Substitutions in a minibinder against an SseB N-terminal domain-containing protein

The target is an SseB protein N-terminal domain-containing protein from Micrococcaceae.

Target sequence: MAQWQDEFAELATAWAAVRGFEAAPDGDGVRAQGADMQEFIYPWQRAGDSVPISALQSGAVLTLVTANPQEAADFAASQGMAEADTFVLLTVPTADLDGAPPLPENAGVAQAPLELYDLVEVAVFDTPVASGRIRVEDGVAMVGGLQLPADDVEGRFEPVVLAALADEAFVHGVDTLSTVVPPEQVARYVDAGWTVTAHLASYRSAK

Starting binder sequence: HSRAQRLAAMIKRGFIKDAREFESVILILLRNLTKEQFEEALKDFKERYKDDPELMELYDLAMEIMNEYYAELENQ

Here is the predicted structure of the unmutated complex.
Amino acid sequence: MAQWQDEFAELATAWAAVRGFEAAPDGDGVRAQGADMQEFIYPWQRAGDSVPISALQSGAVLTLVTANPQEAADFAASQGMAEADTFVLLTVPTADLDGAPPLPENAGVAQAPLELYDLVEVAVFDTPVASGRIRVEDGVAMVGGLQLPADDVEGRFEPVVLAALADEAFVHGVDTLSTVVPPEQVARYVDAGWTVTAHLASYRSAK
Amino acid sequence: HSRAQRLAAMIKRGFIKDAREFESVILILLRNLTKEQFEEALKDFKERYKDDPELMELYDLAMEIMNEYYAELENQ
């Protein structure tokens, strides 16, 4: 059984948290609460798996996490669910992210505990230029919100941010980082040594 | 754990090495919280750690940084 299946509530909670949403247990998944909407995040492996389709009638989003994305898409279509977005879950060992190059003398990295996640920030002359978020939930370390300057094409700030995020995971005894990205970013992450472990699709009610 | 407890844990494990690093952490908090949220976090920190002189010195420094931050915003 894949790690994301064994620790699903933790994964879904951490992914909600790095997006700024509080989550609570809900059946086999979680219910994430934003300011004006709810998102239900559930595992789905096959037809017959129980997911809260009725939540769509109240305007909630339903996100399915699956190893079988075509089957999940076929199921969703059969239930009248309109696909809003897709994503990919990727992982990397934290040990692969240490050894970032040094920053210039006028730059530094800092980390602060915010309400739902920790924020890592790189600043140059006290002006923020790069950042990333991490939420550790038991055995899961979820990264999100990675912001890099356009001129970081040479990759100077990204390794520093990732190393700091990996250090936070390691302090909590977690040796793997997880992230959820749009499909167009997957090739970049795989080329950087991340592994695809699951697919996600978010749905709204059709009609 | 509360934001105050997580900050104290970071200090105790040596993540924050000096006053400049501490200021950087506080500035991240100030940029990402409302004034009311930050003041509530400071109140919680004080209540939890009032008997710890080392942490109370950092509390005083955080208050100074906050006051300077908002004074500078009013002058912009």

All structures and binding outcomes here are computed predictions, and none has been measured.

The first step, R3Y, alters an arginine in the binder's first helix that rests against target P113 and E115. In the prediction, the mutant looks like a wash, so the starting design remains the parent, the best design so far. The tyrosine keeps both contacts, reaches target L114 and hydrogen bonds to the E115 backbone, additions that bring no evident gain.

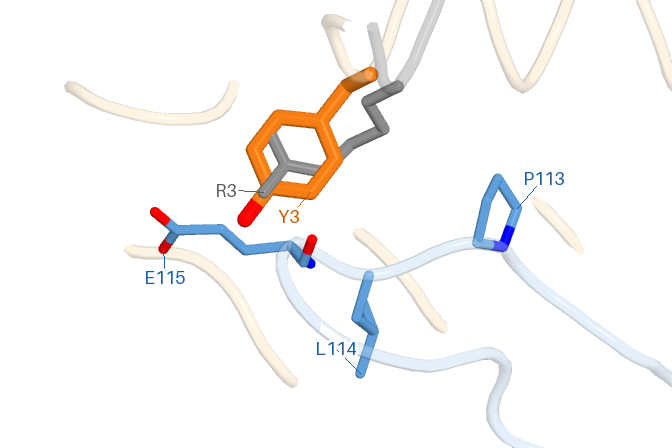
R3Y beside target P113, L114 and E115, with the old side chain in gray, the new one in orange and target residues in blue. Here and below, any dashes link polar atoms that lie close in one sampled model; the text goes by what most predictions agree on, which may be fewer bonds.

R31Y replaces an arginine in the binder's second helix that forms a salt bridge with target E121 and touches P128. The R31Y form is predicted to perform worse than the parent. It cannot be placed reliably on the target, possibly because a neutral ring cannot replace the charge pair.

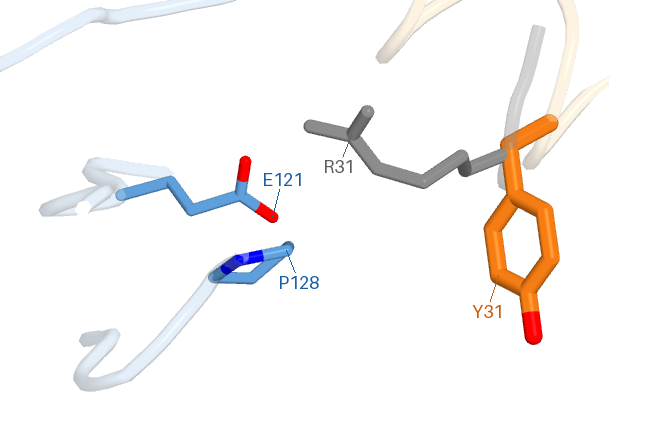
R31Y with target E121 and P128.

V25Q changes a second-helix valine that sits against target A112. According to the prediction, the binder becomes far worse at holding the target. No dependable binding arrangement emerges, and a longer, polar side chain probably fits poorly against the alanine's methyl group.

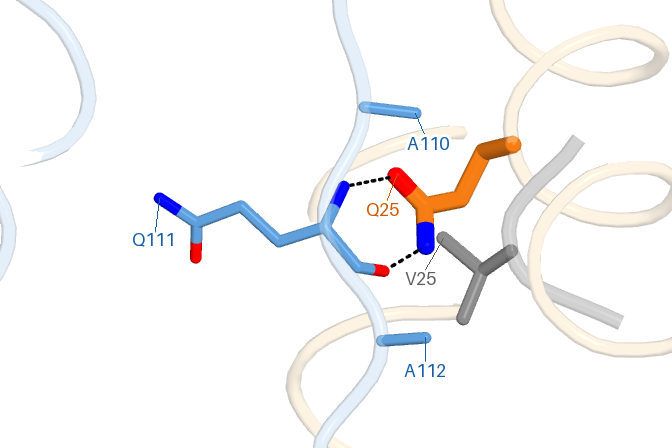
V25Q with target A110, Q111 and A112.

A71K lies in the binder's fourth helix, where the alanine has no lasting contact with the target. The computed verdict is that binding holds steady, and the parent is retained. The lysine finds no regular partner either, as expected away from the interface.

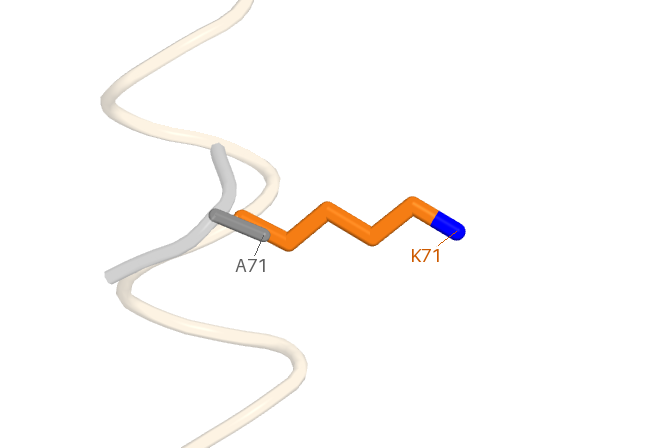
A71K, with no target residue near enough to be drawn.

R31M exchanges the arginine that meets target E121 and P128 for methionine. The substitution is expected to weaken binding greatly. The modelled complex is uncertain, which suggests that a long, flexible side chain is not enough here without the positive charge.

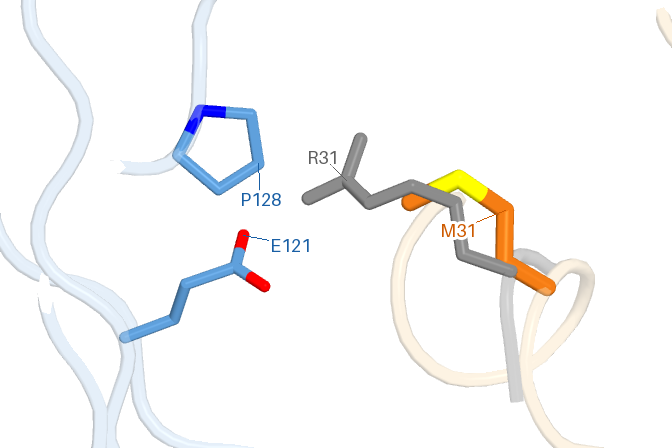
R31M with target E121 and P128.

L29M alters a second-helix leucine lying against target A112 and P113. The modelled mutant looks like an improvement and becomes the parent. The methionine keeps only the P113 contact, while binder L33 now reaches target L114. Binder R6 loses its hydrogen bond to the target Y117 backbone, and binder R31 leaves target P128. The unbranched side chain may let the surfaces settle together more comfortably, although this mixed set of changes does not establish why.

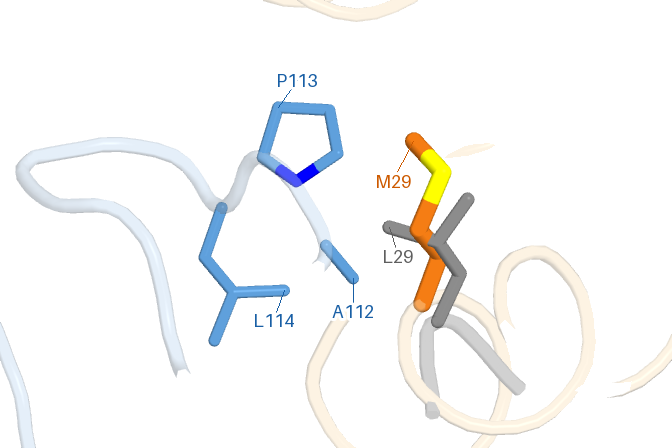
L29M with target A112, P113 and L114.

R31D reverses the charge of the binder arginine, whose remaining contact is the salt bridge to target E121. This form is predicted to perform worse than the parent. The aspartate makes no persistent contact, and loss of the charge pair is the likely cost shared by all three replacements. The contacts do not explain why methionine suffers the largest drop from its parent.

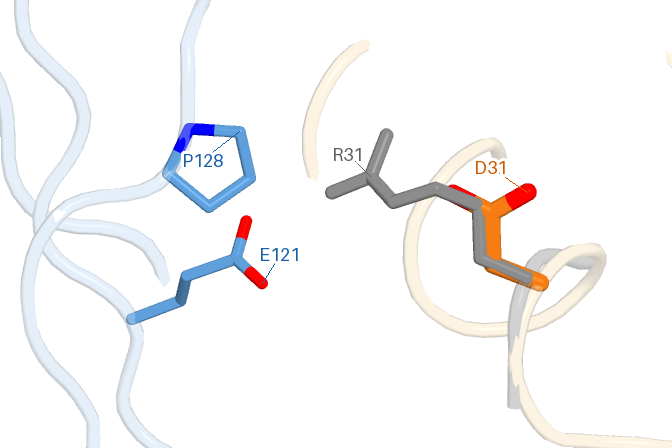
R31D with target E121 and P128.

F15K changes a binder loop phenylalanine that only grazes target Q111, D167, E168 and V171. According to the prediction, it makes the binder far better at holding the target, and it is carried forward with L29M. The lysine lies against Q111, hydrogen bonds to it and forms a salt bridge with D167. An amine on a flexible chain probably suits this polar, acidic patch much better than a loosely held aromatic ring.

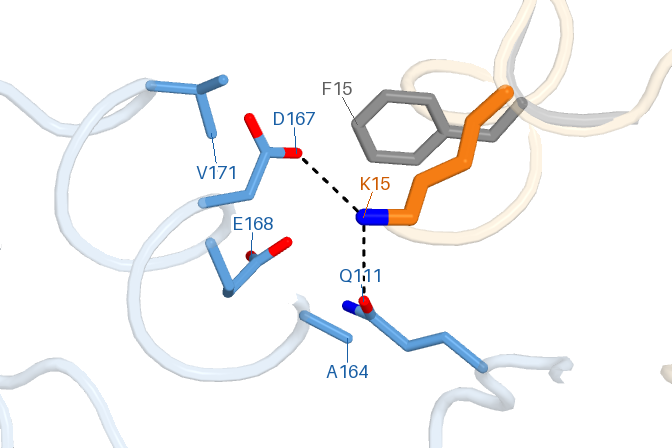
F15K with target Q111, A164, D167, E168 and V171.

R6Y replaces a first-helix arginine that touches target P113, hydrogen bonds to the L114 backbone and pairs with D118. The computed verdict is that binding is sharply worsened. The tyrosine hydrogen bonds to target Q111 and E168 and contacts P113, D118 and E168. Binder L33 and Q37 gain contacts with target E115, but binder M10 and K15 lose their packing against target P113 and Q111, respectively. The new interactions apparently cannot repay the lost salt bridge and backbone hydrogen bond.

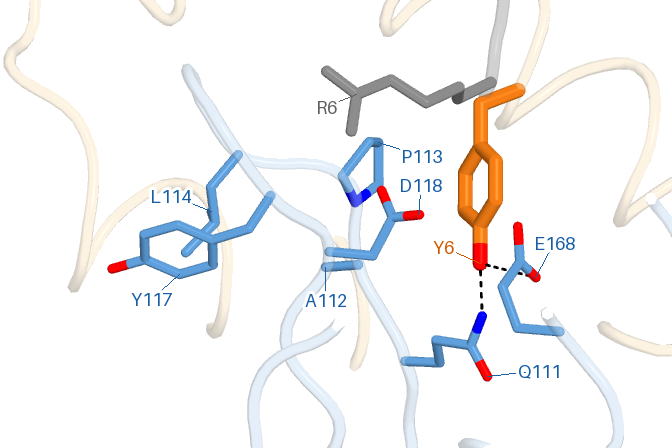
R6Y with target residues including Q111, P113, L114, D118 and E168.

L33W enlarges a binder loop leucine that leans on target L114. It is expected to weaken binding severely. The tryptophan still meets L114, but binder R13 parts from target V171 and binder K15 loses its hydrogen bond to target Q111. The bulky ring may shift the binder enough to disturb another part of the interface.

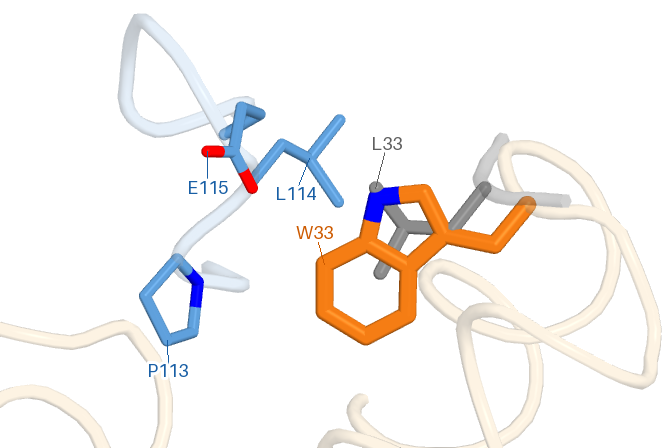
L33W with target P113, L114 and E115.

V25M lengthens the binder valine that, in the current parent, touches target Q111 and A112. In the model, the mutant looks like a large setback. The methionine contacts A112 and P113 instead. Taken with V25Q, this suggests that the site needs a compact side chain and tolerates extra length poorly, whether polar or nonpolar.

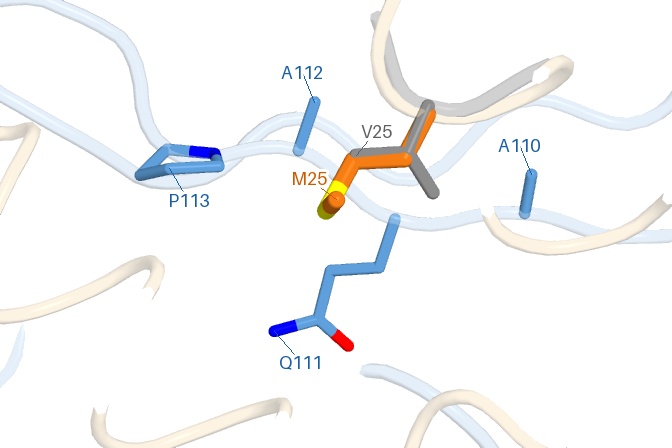
V25M with target A110, Q111, A112 and P113.

R13M changes a first-helix arginine that forms a salt bridge with target E168 and rests on V171. The R13M form is computed to perform worse than the parent. Methionine retains only the V171 contact. Binder K15 picks up target E168 and binder Q37 hydrogen bonds to target E115, but K15 no longer packs against target Q111, and binder R3 loses its target P113 contact and E115 salt bridge. Positive charge at position 13 seems to matter even when a neighbor takes over its partner.

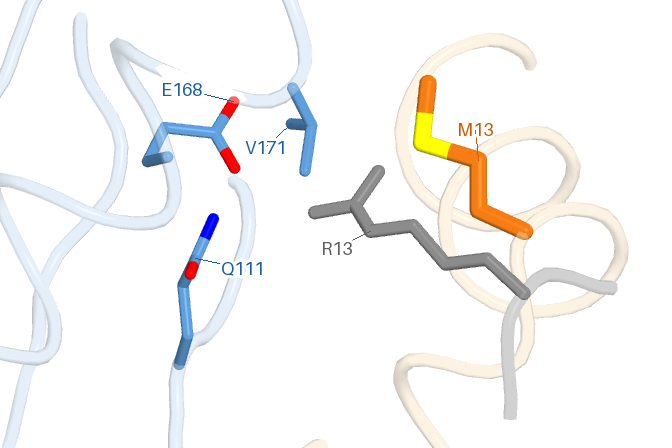
R13M with target Q111, E168 and V171.

R3I replaces the binder arginine that now lies along target P113, L114 and E115 and forms a salt bridge with E115. According to the prediction, the binder holds the target better, and R3I joins the parent. Isoleucine touches the same residues without the salt bridge, while binder L7 gains target P113 and binder V25 leaves target Q111. Since tyrosine made little difference earlier, a smaller side chain may be what helps the first helix settle against P113.

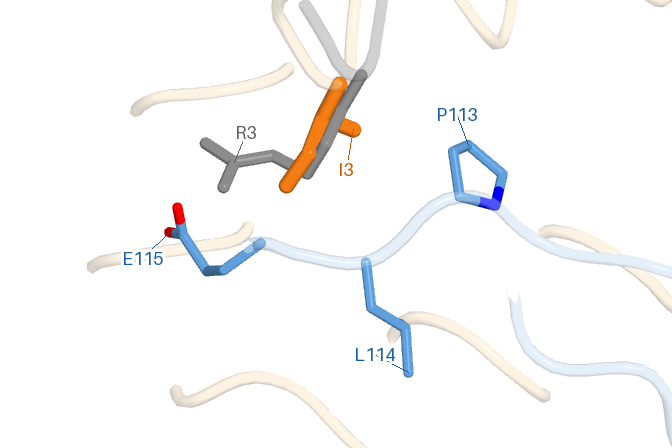
R3I with target P113, L114 and E115.

I3N puts a polar amide in place of that isoleucine, which contacts target P113, L114 and E115. The predicted verdict is steady binding, so isoleucine stays. Asparagine keeps P113 and L114, and binder R6 gains a hydrogen bond to the target E115 backbone. Modest size thus appears more important here than hydrophobicity.

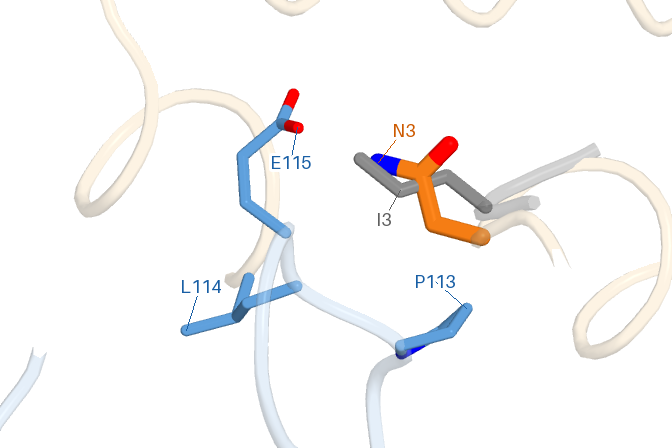
I3N with target P113, L114 and E115.

I28E alters a second-helix isoleucine seated against target A110, A112 and E121. It is expected to weaken binding greatly. The glutamate instead touches target H172 in a shifted arrangement, with binder I3 and L7 losing target P113 and binder M10 losing target Q111. Burying a carboxylate against alanines and beside another glutamate is probably too costly.

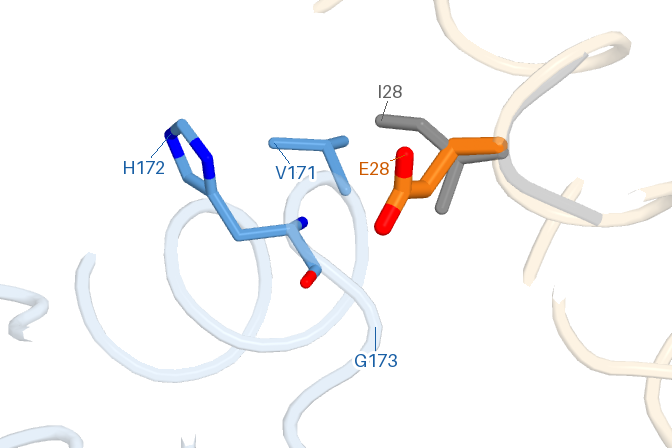
I28E with target V171, H172 and G173, showing the old binder laid onto the new pose.

I28K puts a positive charge at the same binder position, facing target A110, A112 and E121. The modelled mutant looks like a major loss, and its placement on the target is unresolved. Although lysine could in principle pair with E121, the poor showing of both charges implies that this site depends on nonpolar packing.

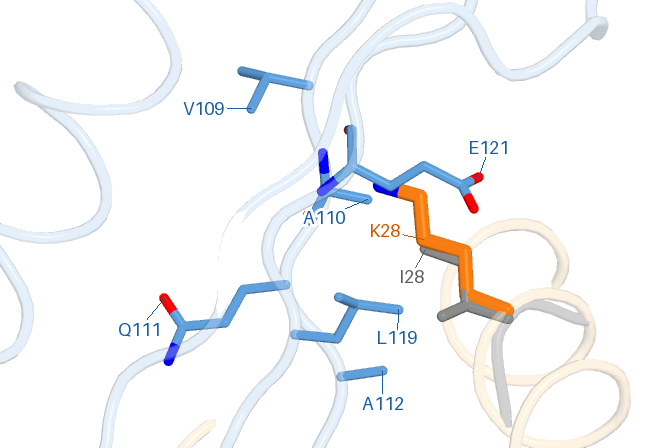
I28K laid onto the earlier design's pose, with target residues including A110, A112, L119 and E121.

N32L changes a second-helix asparagine that touches target L114. This form is predicted to perform on a par with the parent and is not adopted. Leucine keeps the L114 contact, while binder I28 loses target A110, perhaps offsetting any benefit of a more hydrophobic side chain.

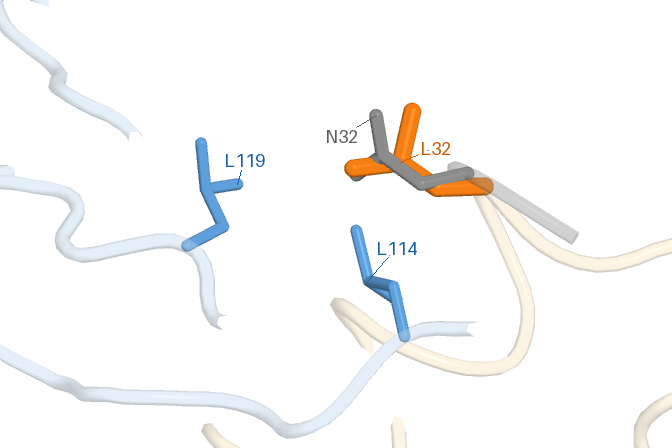
N32L with target L114 and L119.

N32Y substitutes an aromatic ring for the same asparagine beside target L114. According to the prediction, the binder is no better or worse at holding the target, and the parent stands. Tyrosine reaches target L119 as well as L114, and binder I28 again loses target A110. The position appears to accept quite different side chains.

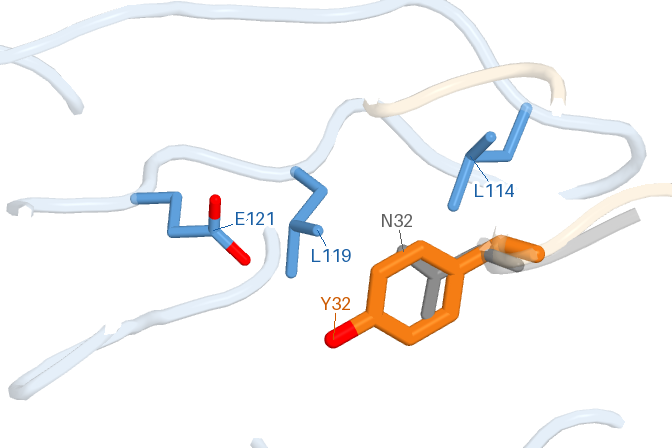
N32Y with target L114, L119 and E121.

The best design of the series is R3I+F15K+L29M, which has a confidently modelled interface and is predicted to bind far better than the starting design.

Final binder sequence: HSIAQRLAAMIKRGKIKDAREFESVILIMLRNLTKEQFEEALKDFKERYKDDPELMELYDLAMEIMNEYYAELENQ

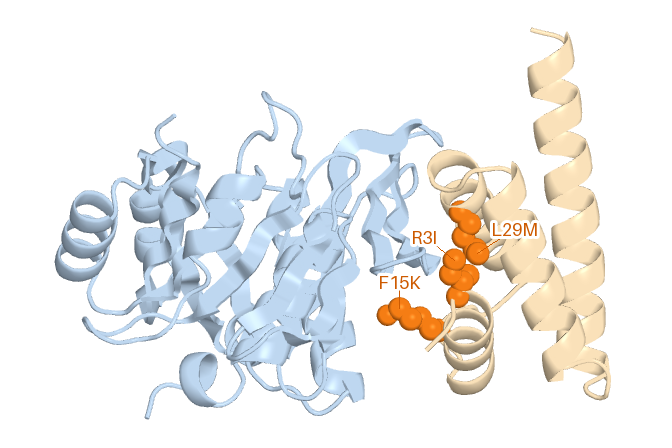
The final complex, with the target in pale blue, the binder in pale orange and the side chains that differ from the start as orange spheres.

The predictions favor a binder that covers target A110 through L114 with well-fitted nonpolar side chains: a compact valine at binder position 25, isoleucine at 28, methionine at 29 and leucine at 33, supported by L7 and M10. Around this core they favor positive charges facing the target's acidic residues, with binder R6, R13, K15 and R31 paired to target D118, E168, D167 and E121, respectively. Binder position 3 does best with a modestly sized, uncharged residue, while positions 32 and 71 tolerate the substitutions tried. The predictions argue against charge at 28, longer side chains at 25, a bulky ring at 33 and removal of the arginines at 6, 13 or 31, even when new contacts form in their place.